# Fitting a minibinder to a CENP-V/GFA domain

How can a small helical protein grip a surface made mostly of loops, where greasy side chains lie among charges and exposed backbone? Covering hydrocarbon is favorable, but every polar group buried along with it gives up water and needs a new partner. That was the problem posed by our target, a CENP-V/GFA domain-containing protein from Azospirillum.

Target sequence: MSDGGVLVGGVLAGGCLCGALGYTVTERPMGVVNCHCGQCRRFHGHFGAYITVPRTAVAVSDAEGTLSWYRSSAKAQRGFCARCGSSLFWNGDGSNLFDVAAGSLDQPTGLATLRHIHVADKADYYTIDDGLERFPQGAPEPP

Starting binder, 77 residues long: GSEEDEGLSFEERMERRMREWRRIKRELVEEEGMPIEEGFRVLREVMELSSVDAYQFWEYLRQNDPDIRRYVREKYQ

The predicted pose of the binder on its target:
């Protein structure tokens, strides 16, 4: 039984441009990580800004069946709305974690950017001037 | 990650983990010379952190513990 709100059961909510895909996130993410790799550039049209949360914390609402997955590498898939093209998700095979495009979240989020990854692949048309950590490749994992 | 954490807010969970982390850091890393990454592994074991909880707390430490920030910078930058 729904409690009647957009955010029922979730800390954050969001979805695609056309409204066909929605989701809730029931665990607060630490913040946003900007990925500057070439795949993120092509998929998002600039860079990928992601929150990372437990896979079990994301509940997708897709009554019209518009969520589509593109296998972007041997180990990962990218989720998007087939109706409007909104780029929503990144998921690594076998991971207990799930990445959601921060730009698809409803405002306000209360989140901030934490750091930049894959800056070795950054496009040449912008600069990073925010003083945050930058990693040439992927983010380090916990020991 | 344990059942004891399920009724706690995010802030309460992080406070519990920070208290134990500070003890481990003082007693094992600082006093006995244990490498800081091994100290984190001890924390994971003592508090029975799942992989998800360990990821979340590591991210929290990166924002809130200068020694962890230095470790990450030296290892990965």
């Amino acid at each position: 039984m729904s409690d009647g709100g957009v955010l029922v059961g979730g800390v954050l909510a969001g979805g695609c441009l056309c409204g066909a895909l929605g989701y809730t996130v029931t665990e607060r993410p630490m913040g946003v990580v900007n990925c500057h790799c070439g795949q993120c550039r092509r998929f998002h049209g600039h860079f990928g800004a992601y929150i990372t949360v437990p896979r079990t914390a994301v509940a997708v609402s897709d009554a019209e069946g518009t969520l589509s997955w593109y296998r972007s590498s041997a180990k990962a898939q990218r989720g998007f709305c087939a109706r409007c093209g909104s780029s929503l998700f990144w998921n690594g095979d076998g991971s207990n974690l799930f990445d959601v495009a921060a730009g698809s979240l409803d405002q306000p989020t209360g989140l901030a950017t934490l750091r930049h990854i894959h800056v070795a692949d950054k496009a040449d048309y912008y600069t990073i001037d925010d003083g945050l950590e930058r990693f040439p490749q992927g983010a380090p994992e916990p020991p | 990650g344990s059942e004891e954490d399920e009724g706690l807010s995010f802030e309460e969970r992080m406070e519990r983990r920070m208290r134990e982390w500070r003890r481990i850091k003082r007693e094992l890393v600082e006093e006995e010379g244990m490498p800081i990454e091994e100290g984190f592994r001890v924390l994971r074991e003592v508090m029975e952190l799942s992989s998800v909880d360990a990821y979340q707390f590591w991210e929290y430490l990166r924002q809130n513990d200068p020694d962890i920030r230095r470790y990450v910078r030296e290892k990965y930058q």

Every structure and every shift in binding here came from computation, with nothing measured. Each design was made from the running best and compared with it. At the outset, the binder had no reliably predicted position on the target.

## Helices 1 and 3 and the binder's tail

The first design changed phenylalanine 10 to threonine in helix 1, where no contacts could yet be assigned. It scored below the start. Its placement remained uncertain, leaving no structural explanation.

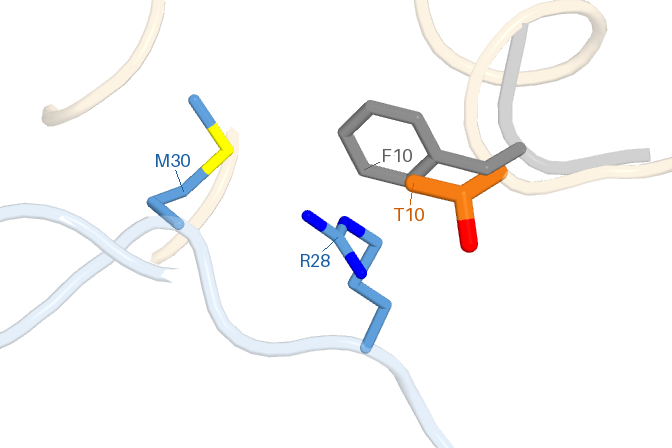
Phenylalanine 10 to threonine, with target Arg28 and Met30; close-ups show the old side chain in gray, the new one in orange and target residues in blue. Here and below, any dashes link polar atoms that lie close in one sampled model; some don't hold up in repeat predictions, and the text doesn't count them.

Next, phenylalanine 10 to isoleucine was paired with glutamine 63 to methionine in helix 3. Neither original residue had a known partner. This design also scored below the start, and without a trustworthy complex I could blame neither mutation.

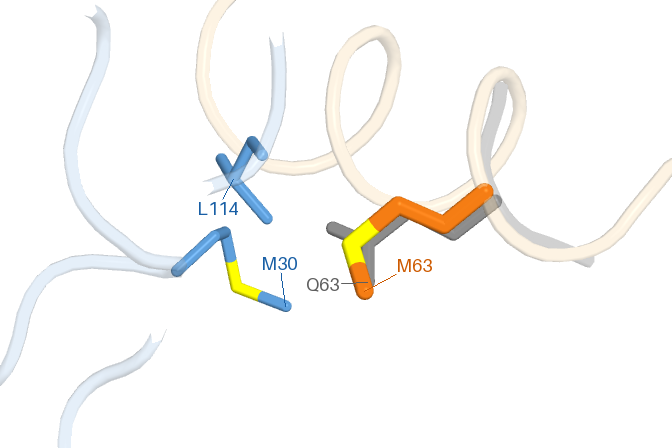
Glutamine 63 to methionine, with target Met30 and Leu114.

Tryptophan 58 to histidine altered another helix 3 residue whose contacts were unknown. The result was a score below the start. Histidine offers a smaller, more polar ring, but the docking was too uncertain to say whether that mattered.

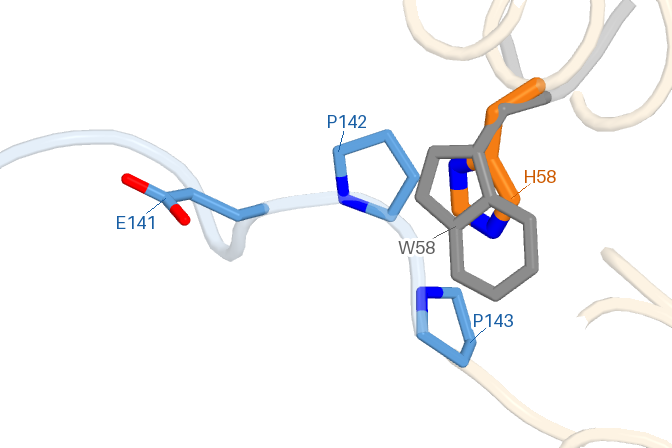
Tryptophan 58 to histidine, with target Glu141, Pro142 and Pro143.

Then came serine 51 to glutamate in helix 3, with glutamine 77 to leucine at the binder's tail, again without defined contacts beforehand. The pair scored above the start and became the running best.

Now the model placed the binder with confidence. Glu51 lay against the target's Ser95 and Leu97, hydrogen-bonding to Ser95 and the backbone of Asn96, while Leu77 rested on the target's Phe135. A polar anchor and a greasy contact may each have helped, though their shares could not be separated.

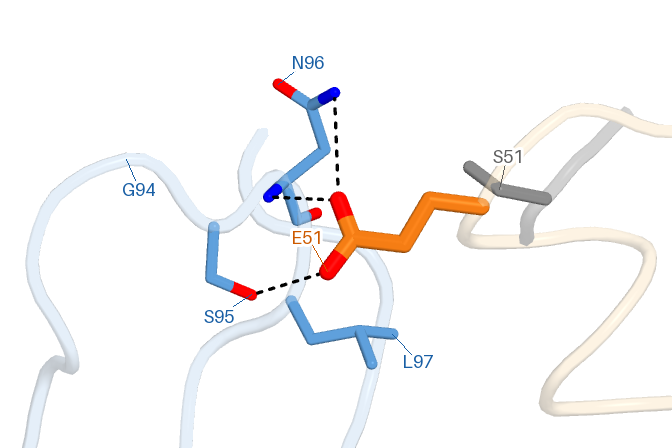
Serine 51 to glutamate, with target Gly94, Ser95, Asn96 and Leu97.

## Helix 3 across the strands and Arg115

In that complex, the binder's Tyr55 covered Thr52 and Leu97 on the target's strands, and its Tyr60 met the target's Met30. Tyrosine 55 to lysine, together with tyrosine 60 to phenylalanine, scored below the running best. The binder's placement became uncertain again, and either mutation could have been responsible.

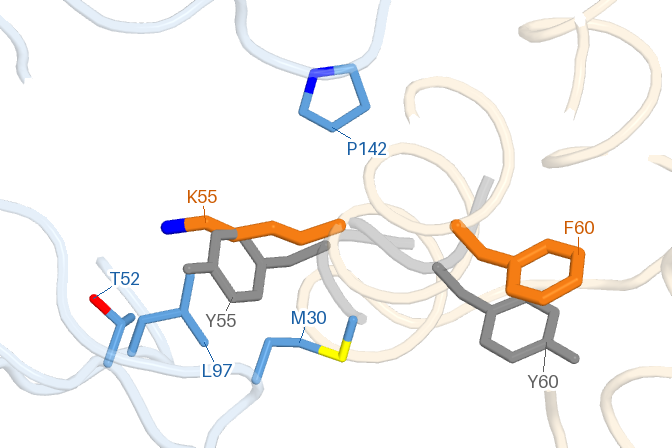
Tyrosine 55 to lysine and tyrosine 60 to phenylalanine, with target Met30, Thr52, Leu97 and Pro142.

Tyrosine 55 to arginine replaced the same ring over Thr52 and Leu97, this time alone. It too scored below the running best, with no dependable docking. I inferred that a flexible, positive side chain was a poor substitute for a ring on this uncharged patch.

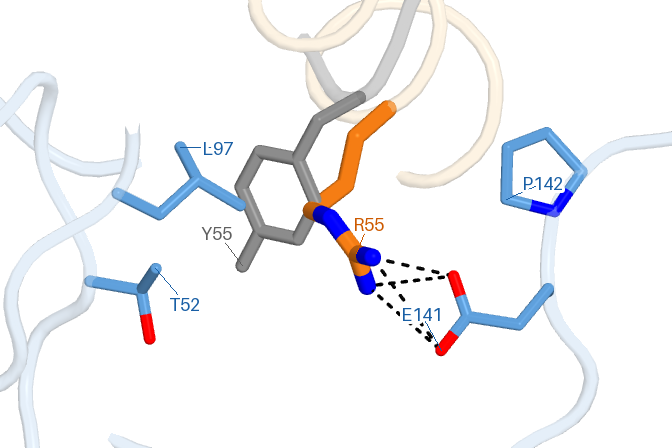
Tyrosine 55 to arginine, with target Thr52, Leu97, Glu141 and Pro142.

Further along helix 3, Arg62 formed a salt bridge with the target's Glu133 and leaned on Phe135, while also pressing against the like-charged Arg115. Arginine 62 to methionine scored far above the running best and took its place.

Met62 packed against Arg115 and Pro140, and the binder's Trp58 gained contact with Glu141. Methionine is long and flexible but neutral, so relief from repulsion probably outweighed the lost salt bridge.

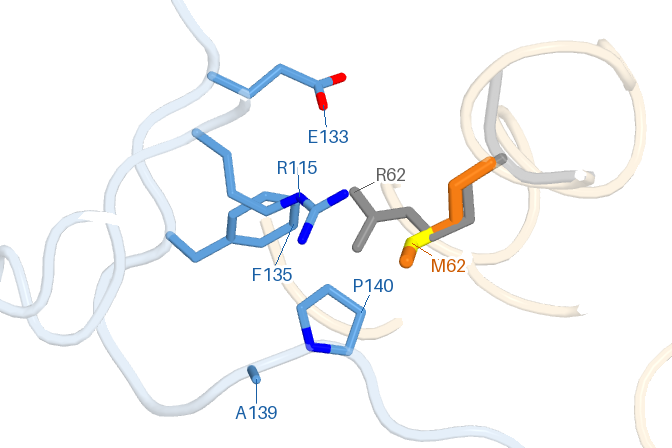
Arginine 62 to methionine, with target Arg115, Glu133, Phe135 and Pro140.

## Helices 2 and 3 along the target's loops

Phenylalanine 40 to leucine, in helix 2, came with glutamate 51 to alanine. Phe40 had covered the target's Pro142 and Pro143, and Glu51 had held the loop at Ser95 and Asn96. The design scored about level with the running best and was not kept.

Leu40 reached only Pro143, Ala51 had no lasting partner, and the binder's Arg41 left Pro143. Meanwhile, its Trp58 gained Pro140 and its Tyr76 hydrogen-bonded to the backbone of Glu141. Those gains may have offset the losses; at least in this combination, Glu51 was dispensable.

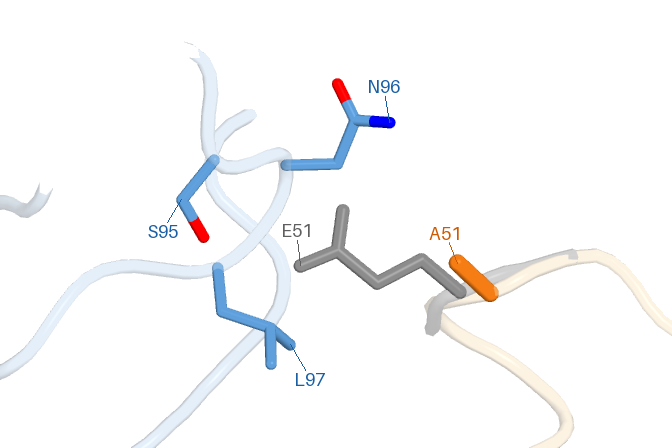
Glutamate 51 to alanine, with target Ser95, Asn96 and Leu97.

Arginine 41 to glutamate reversed the charge of a helix 2 residue lying on the target's Pro143. The score was essentially unchanged, and the running best stood. Glu41 touched the same proline, suggesting that this contact depended little on charge.

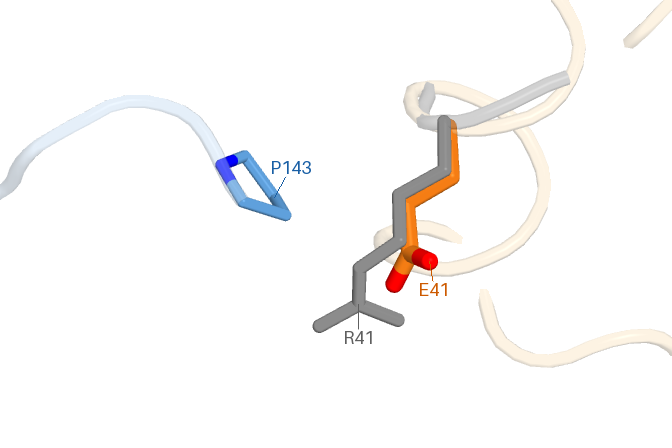
Arginine 41 to glutamate, with target Pro143.

The following design combined tyrosine 55 to phenylalanine with glutamate 59 to arginine. Tyr55 had sat on the target's Thr52 and Leu97, while Glu59 had touched Met30 and formed a salt bridge with Arg115. It scored far below the running best.

Phe55 preserved the ring's packing, but Arg59 brought positive charge next to Arg115, and the binder's Glu51 lost its hydrogen bonds and its contact with Leu97. The charge reversal was my main suspect, although the missing hydroxyl could have contributed.

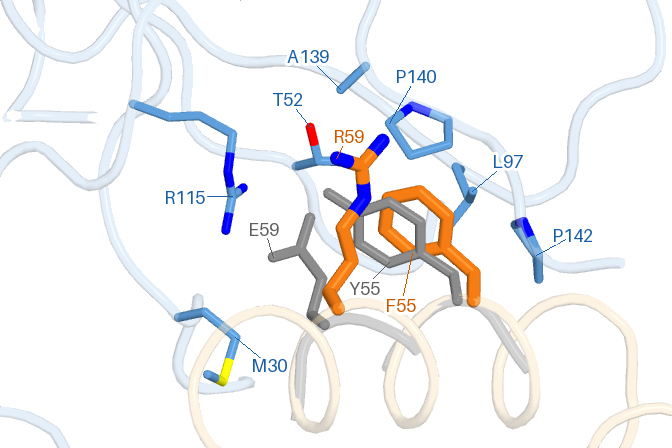
Glutamate 59 to arginine and tyrosine 55 to phenylalanine, with target Met30, Thr52, Leu97 and Arg115.

## The surface around Phe135, Pro140 and Met30

In helix 4, Tyr76 lay across the target's Phe135 and Pro140. Changing tyrosine 76 to arginine gave a score below the running best.

Arg76 touched Phe135 and Pro136 and hydrogen-bonded to the backbone of Arg134. The binder's Lys75 picked up Pro140, but Met62 lost that proline and Leu77 lost Phe135. The tyrosine ring had apparently organized a nonpolar cluster that the new contacts could not replace.

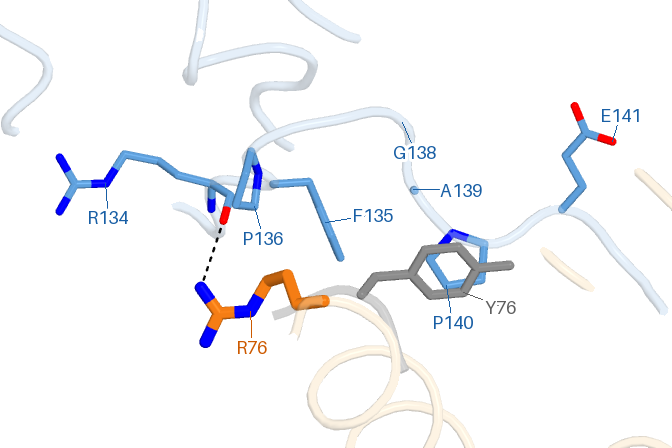
Tyrosine 76 to arginine, with target Arg134, Phe135, Pro136 and Pro140.

Phenylalanine 10 to glutamine and methionine 62 to lysine were tried together. Phe10 had rested on the target's Met30, and Met62 on Arg115 and Pro140. Their replacement scored below the running best.

Gln10 found no steady partner. Lys62 hydrogen-bonded to the backbone of Pro140 but restored a positive charge beside Arg115. Both lost packing and renewed repulsion were plausible costs.

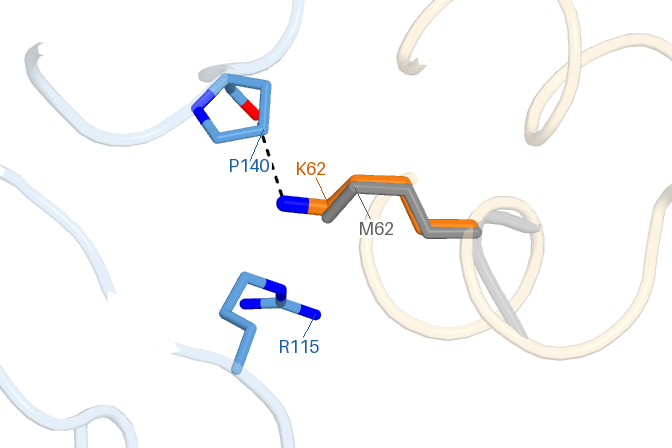
Methionine 62 to lysine, with target Arg115 and Pro140.

In helix 3, Gln56 only grazed the target's Glu27 and Pro54, and Gln63 just brushed Met30, Leu114 and Arg115. Glutamine 56 to asparagine with glutamine 63 to tryptophan scored far below the running best.

Asn56 fell out of contact, Trp63 packed on Met30 and Leu114, and the binder's Glu51 slipped off Leu97. The bulky ring might have shifted the helix, but the contacts did not clearly explain so large a drop.

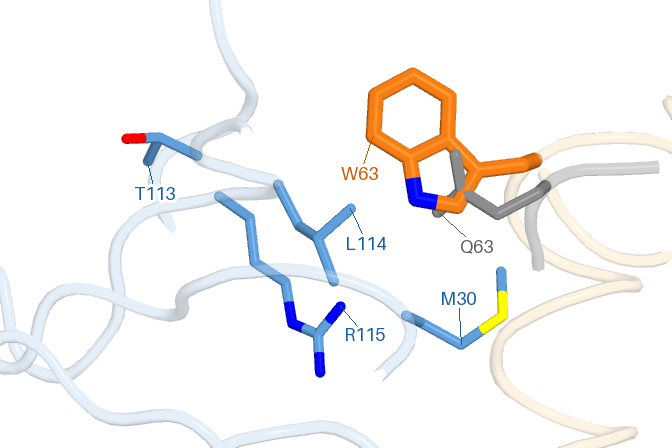
Glutamine 63 to tryptophan, with target Met30, Leu114 and Arg115.

Glutamate 59 to tyrosine was a single mutation of the residue that touched the target's Met30 and paired with Arg115. This design scored far below the running best.

Tyr59 lay against Arg115 and hydrogen-bonded to the backbone of Pro140, and the binder's Met62 gained Phe135. These additions seemingly could not repay the loss of the salt bridge and the Met30 contact.

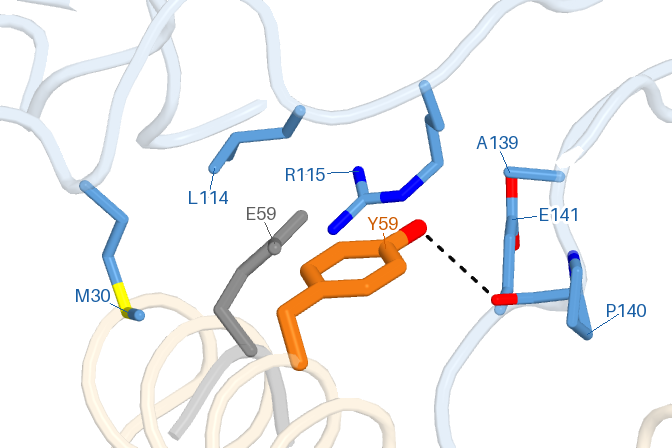
Glutamate 59 to tyrosine, with target Met30, Arg115 and Pro140.

## Helices 3 and 4 across the site

Alanine 54 to threonine in helix 3 accompanied arginine 69 to lysine in helix 4. Ala54 had scarcely reached the target's Pro142, and Arg69 had no consistent contact. The design scored above the running best and was carried forward.

Thr54 now packed on Pro142, Lys69 stayed clear of the target, and the binder's Gln63 gained a hydrogen bond to the backbone of Met30. Threonine may have filled a small gap, though neither mutation was tested alone.

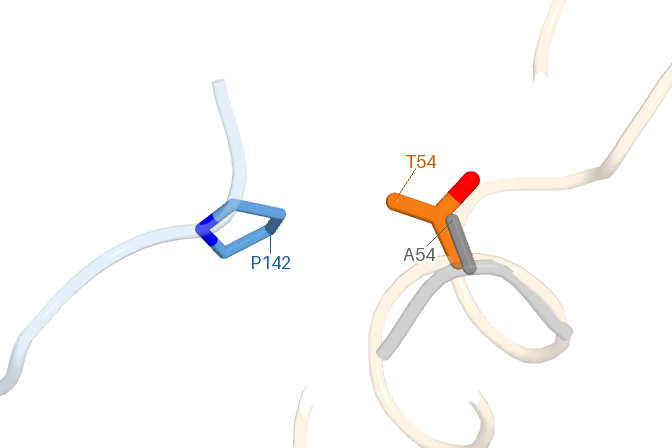
Alanine 54 to threonine, with target Pro142.

Glutamate 51 to tyrosine and glutamate 59 to arginine replaced the binder's links to the Ser95 loop and to Arg115 and Met30. Together they scored far below the running best.

Tyr51 kept only Leu97, and Arg59 only Met30. The binder's Gln63 traded its hydrogen bond to Met30 for one to Arg115, and Met62 gained Phe135. Losing the salt bridge again seemed costly, but the mutation at 51 may have shared the blame.

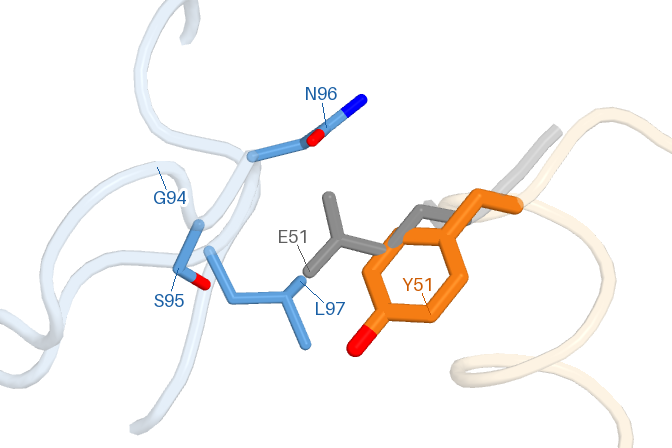
Glutamate 51 to tyrosine, with target Gly94, Ser95, Asn96 and Leu97.

Tyrosine 76 to serine shrank the side chain spanning the target's Phe135 and Pro140. Its score came in below the running best.

Ser76 touched only Phe135. Once more the binder's Lys75 gained Pro140 as Met62 lost it, while Leu77 left Glu133 and Gln63 lost its bond to Met30. With both a long and a short replacement faring worse, the broad ring looked like the useful feature.

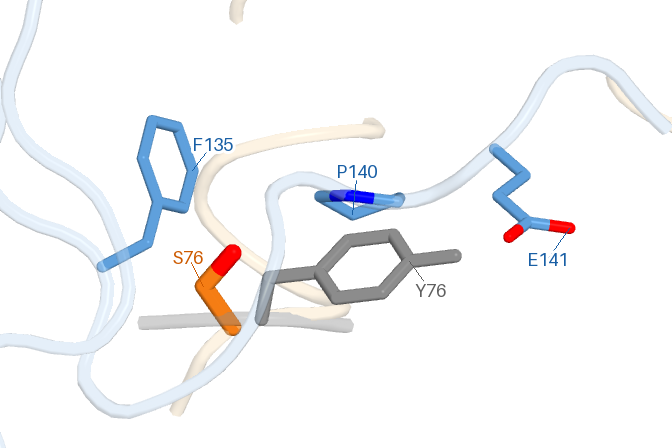
Tyrosine 76 to serine, with target Phe135, Pro140 and Glu141.

Glutamate 59 to glutamine kept the shape of the residue contacting the target's Met30 and Arg115 while removing its charge. It scored below the running best.

Gln59 still touched Met30 and hydrogen-bonded to Arg115. The binder's Gln63 packed on Met30 but switched its hydrogen bond to Arg115, and Leu77 left Glu133. This was the cleanest suggestion that the negative charge itself mattered, with a neutral hydrogen bond only a partial substitute.

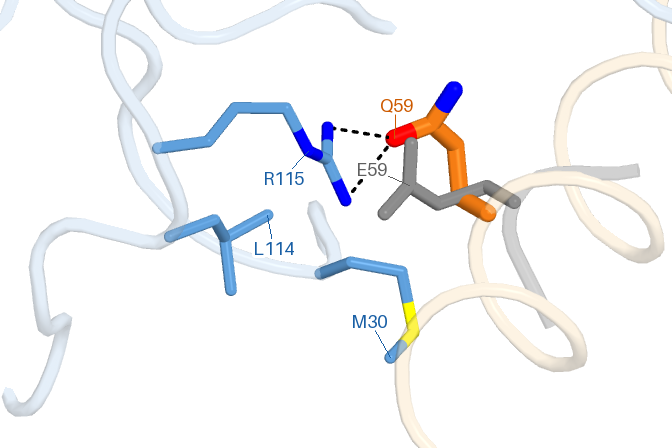
Glutamate 59 to glutamine, with target Met30, Leu114 and Arg115.

Glutamate 51 to aspartate kept the charge but shortened the side chain that met the target's Ser95, Asn96 and Leu97. The design scored below the running best.

Asp51 made no lasting contact, and the binder's Gln63 lost its bond to Met30. Since alanine had been tolerated alongside another mutation, lost contacts might not be the whole story; a charge stranded short of its partners may have carried its own cost.

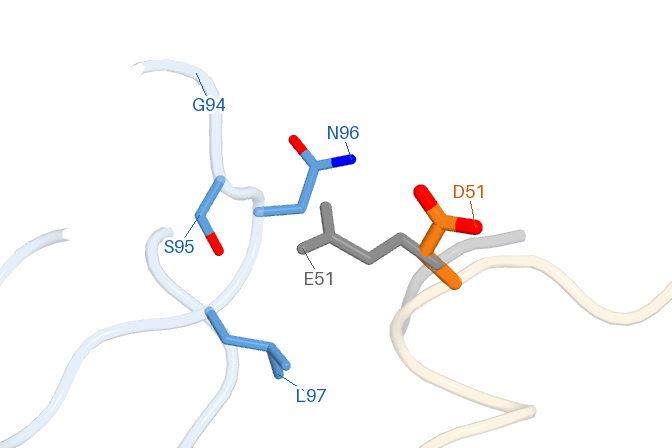
Glutamate 51 to aspartate, with target Gly94, Ser95, Asn96 and Leu97.

## What the site asked for

The best design overall carried serine 51 to glutamate, alanine 54 to threonine, arginine 62 to methionine, arginine 69 to lysine and glutamine 77 to leucine. It scored far above the start, with a confidently predicted interface.

Final sequence: GSEEDEGLSFEERMERRMREWRRIKRELVEEEGMPIEEGFRVLREVMELSEVDTYQFWEYLMQNDPDIKRYVREKYL

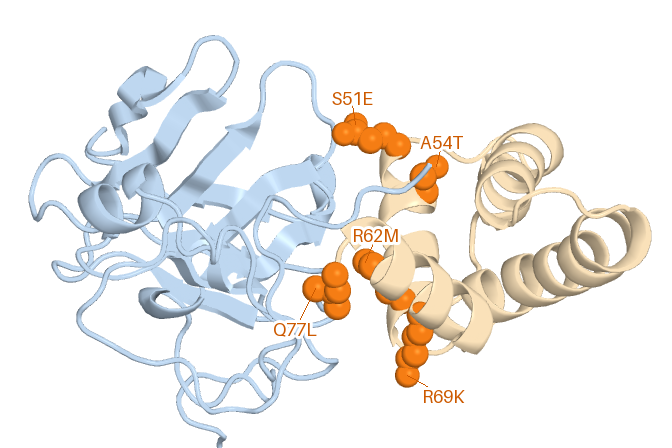
The whole final complex, with the target in pale blue, the binder in pale orange and side chains that differ from the start as orange spheres.

The predictions favored a binder carried mainly by helix 3. Facing the target's Arg115, they favored negative glutamate at binder position 59 and neutral methionine at 62. They favored aromatic rings at 55, over the target's Thr52 and Leu97, and at 76, over Phe135 and Pro140.

Less firmly, they favored glutamate at 51 to reach the Ser95 loop, threonine at 54 against Pro142 and leucine at 77 on Phe135. The binder's Trp58 lay along the target's proline-rich end, and Phe10, Tyr60 and Gln63 surrounded Met30, though their separate contributions remained unclear. Position 41 accepted either charge.

The choices to avoid, by these predictions, were positive charge beside Arg115, loss of the acid at 59, aspartate at 51, and giving up the rings at 55 or 76.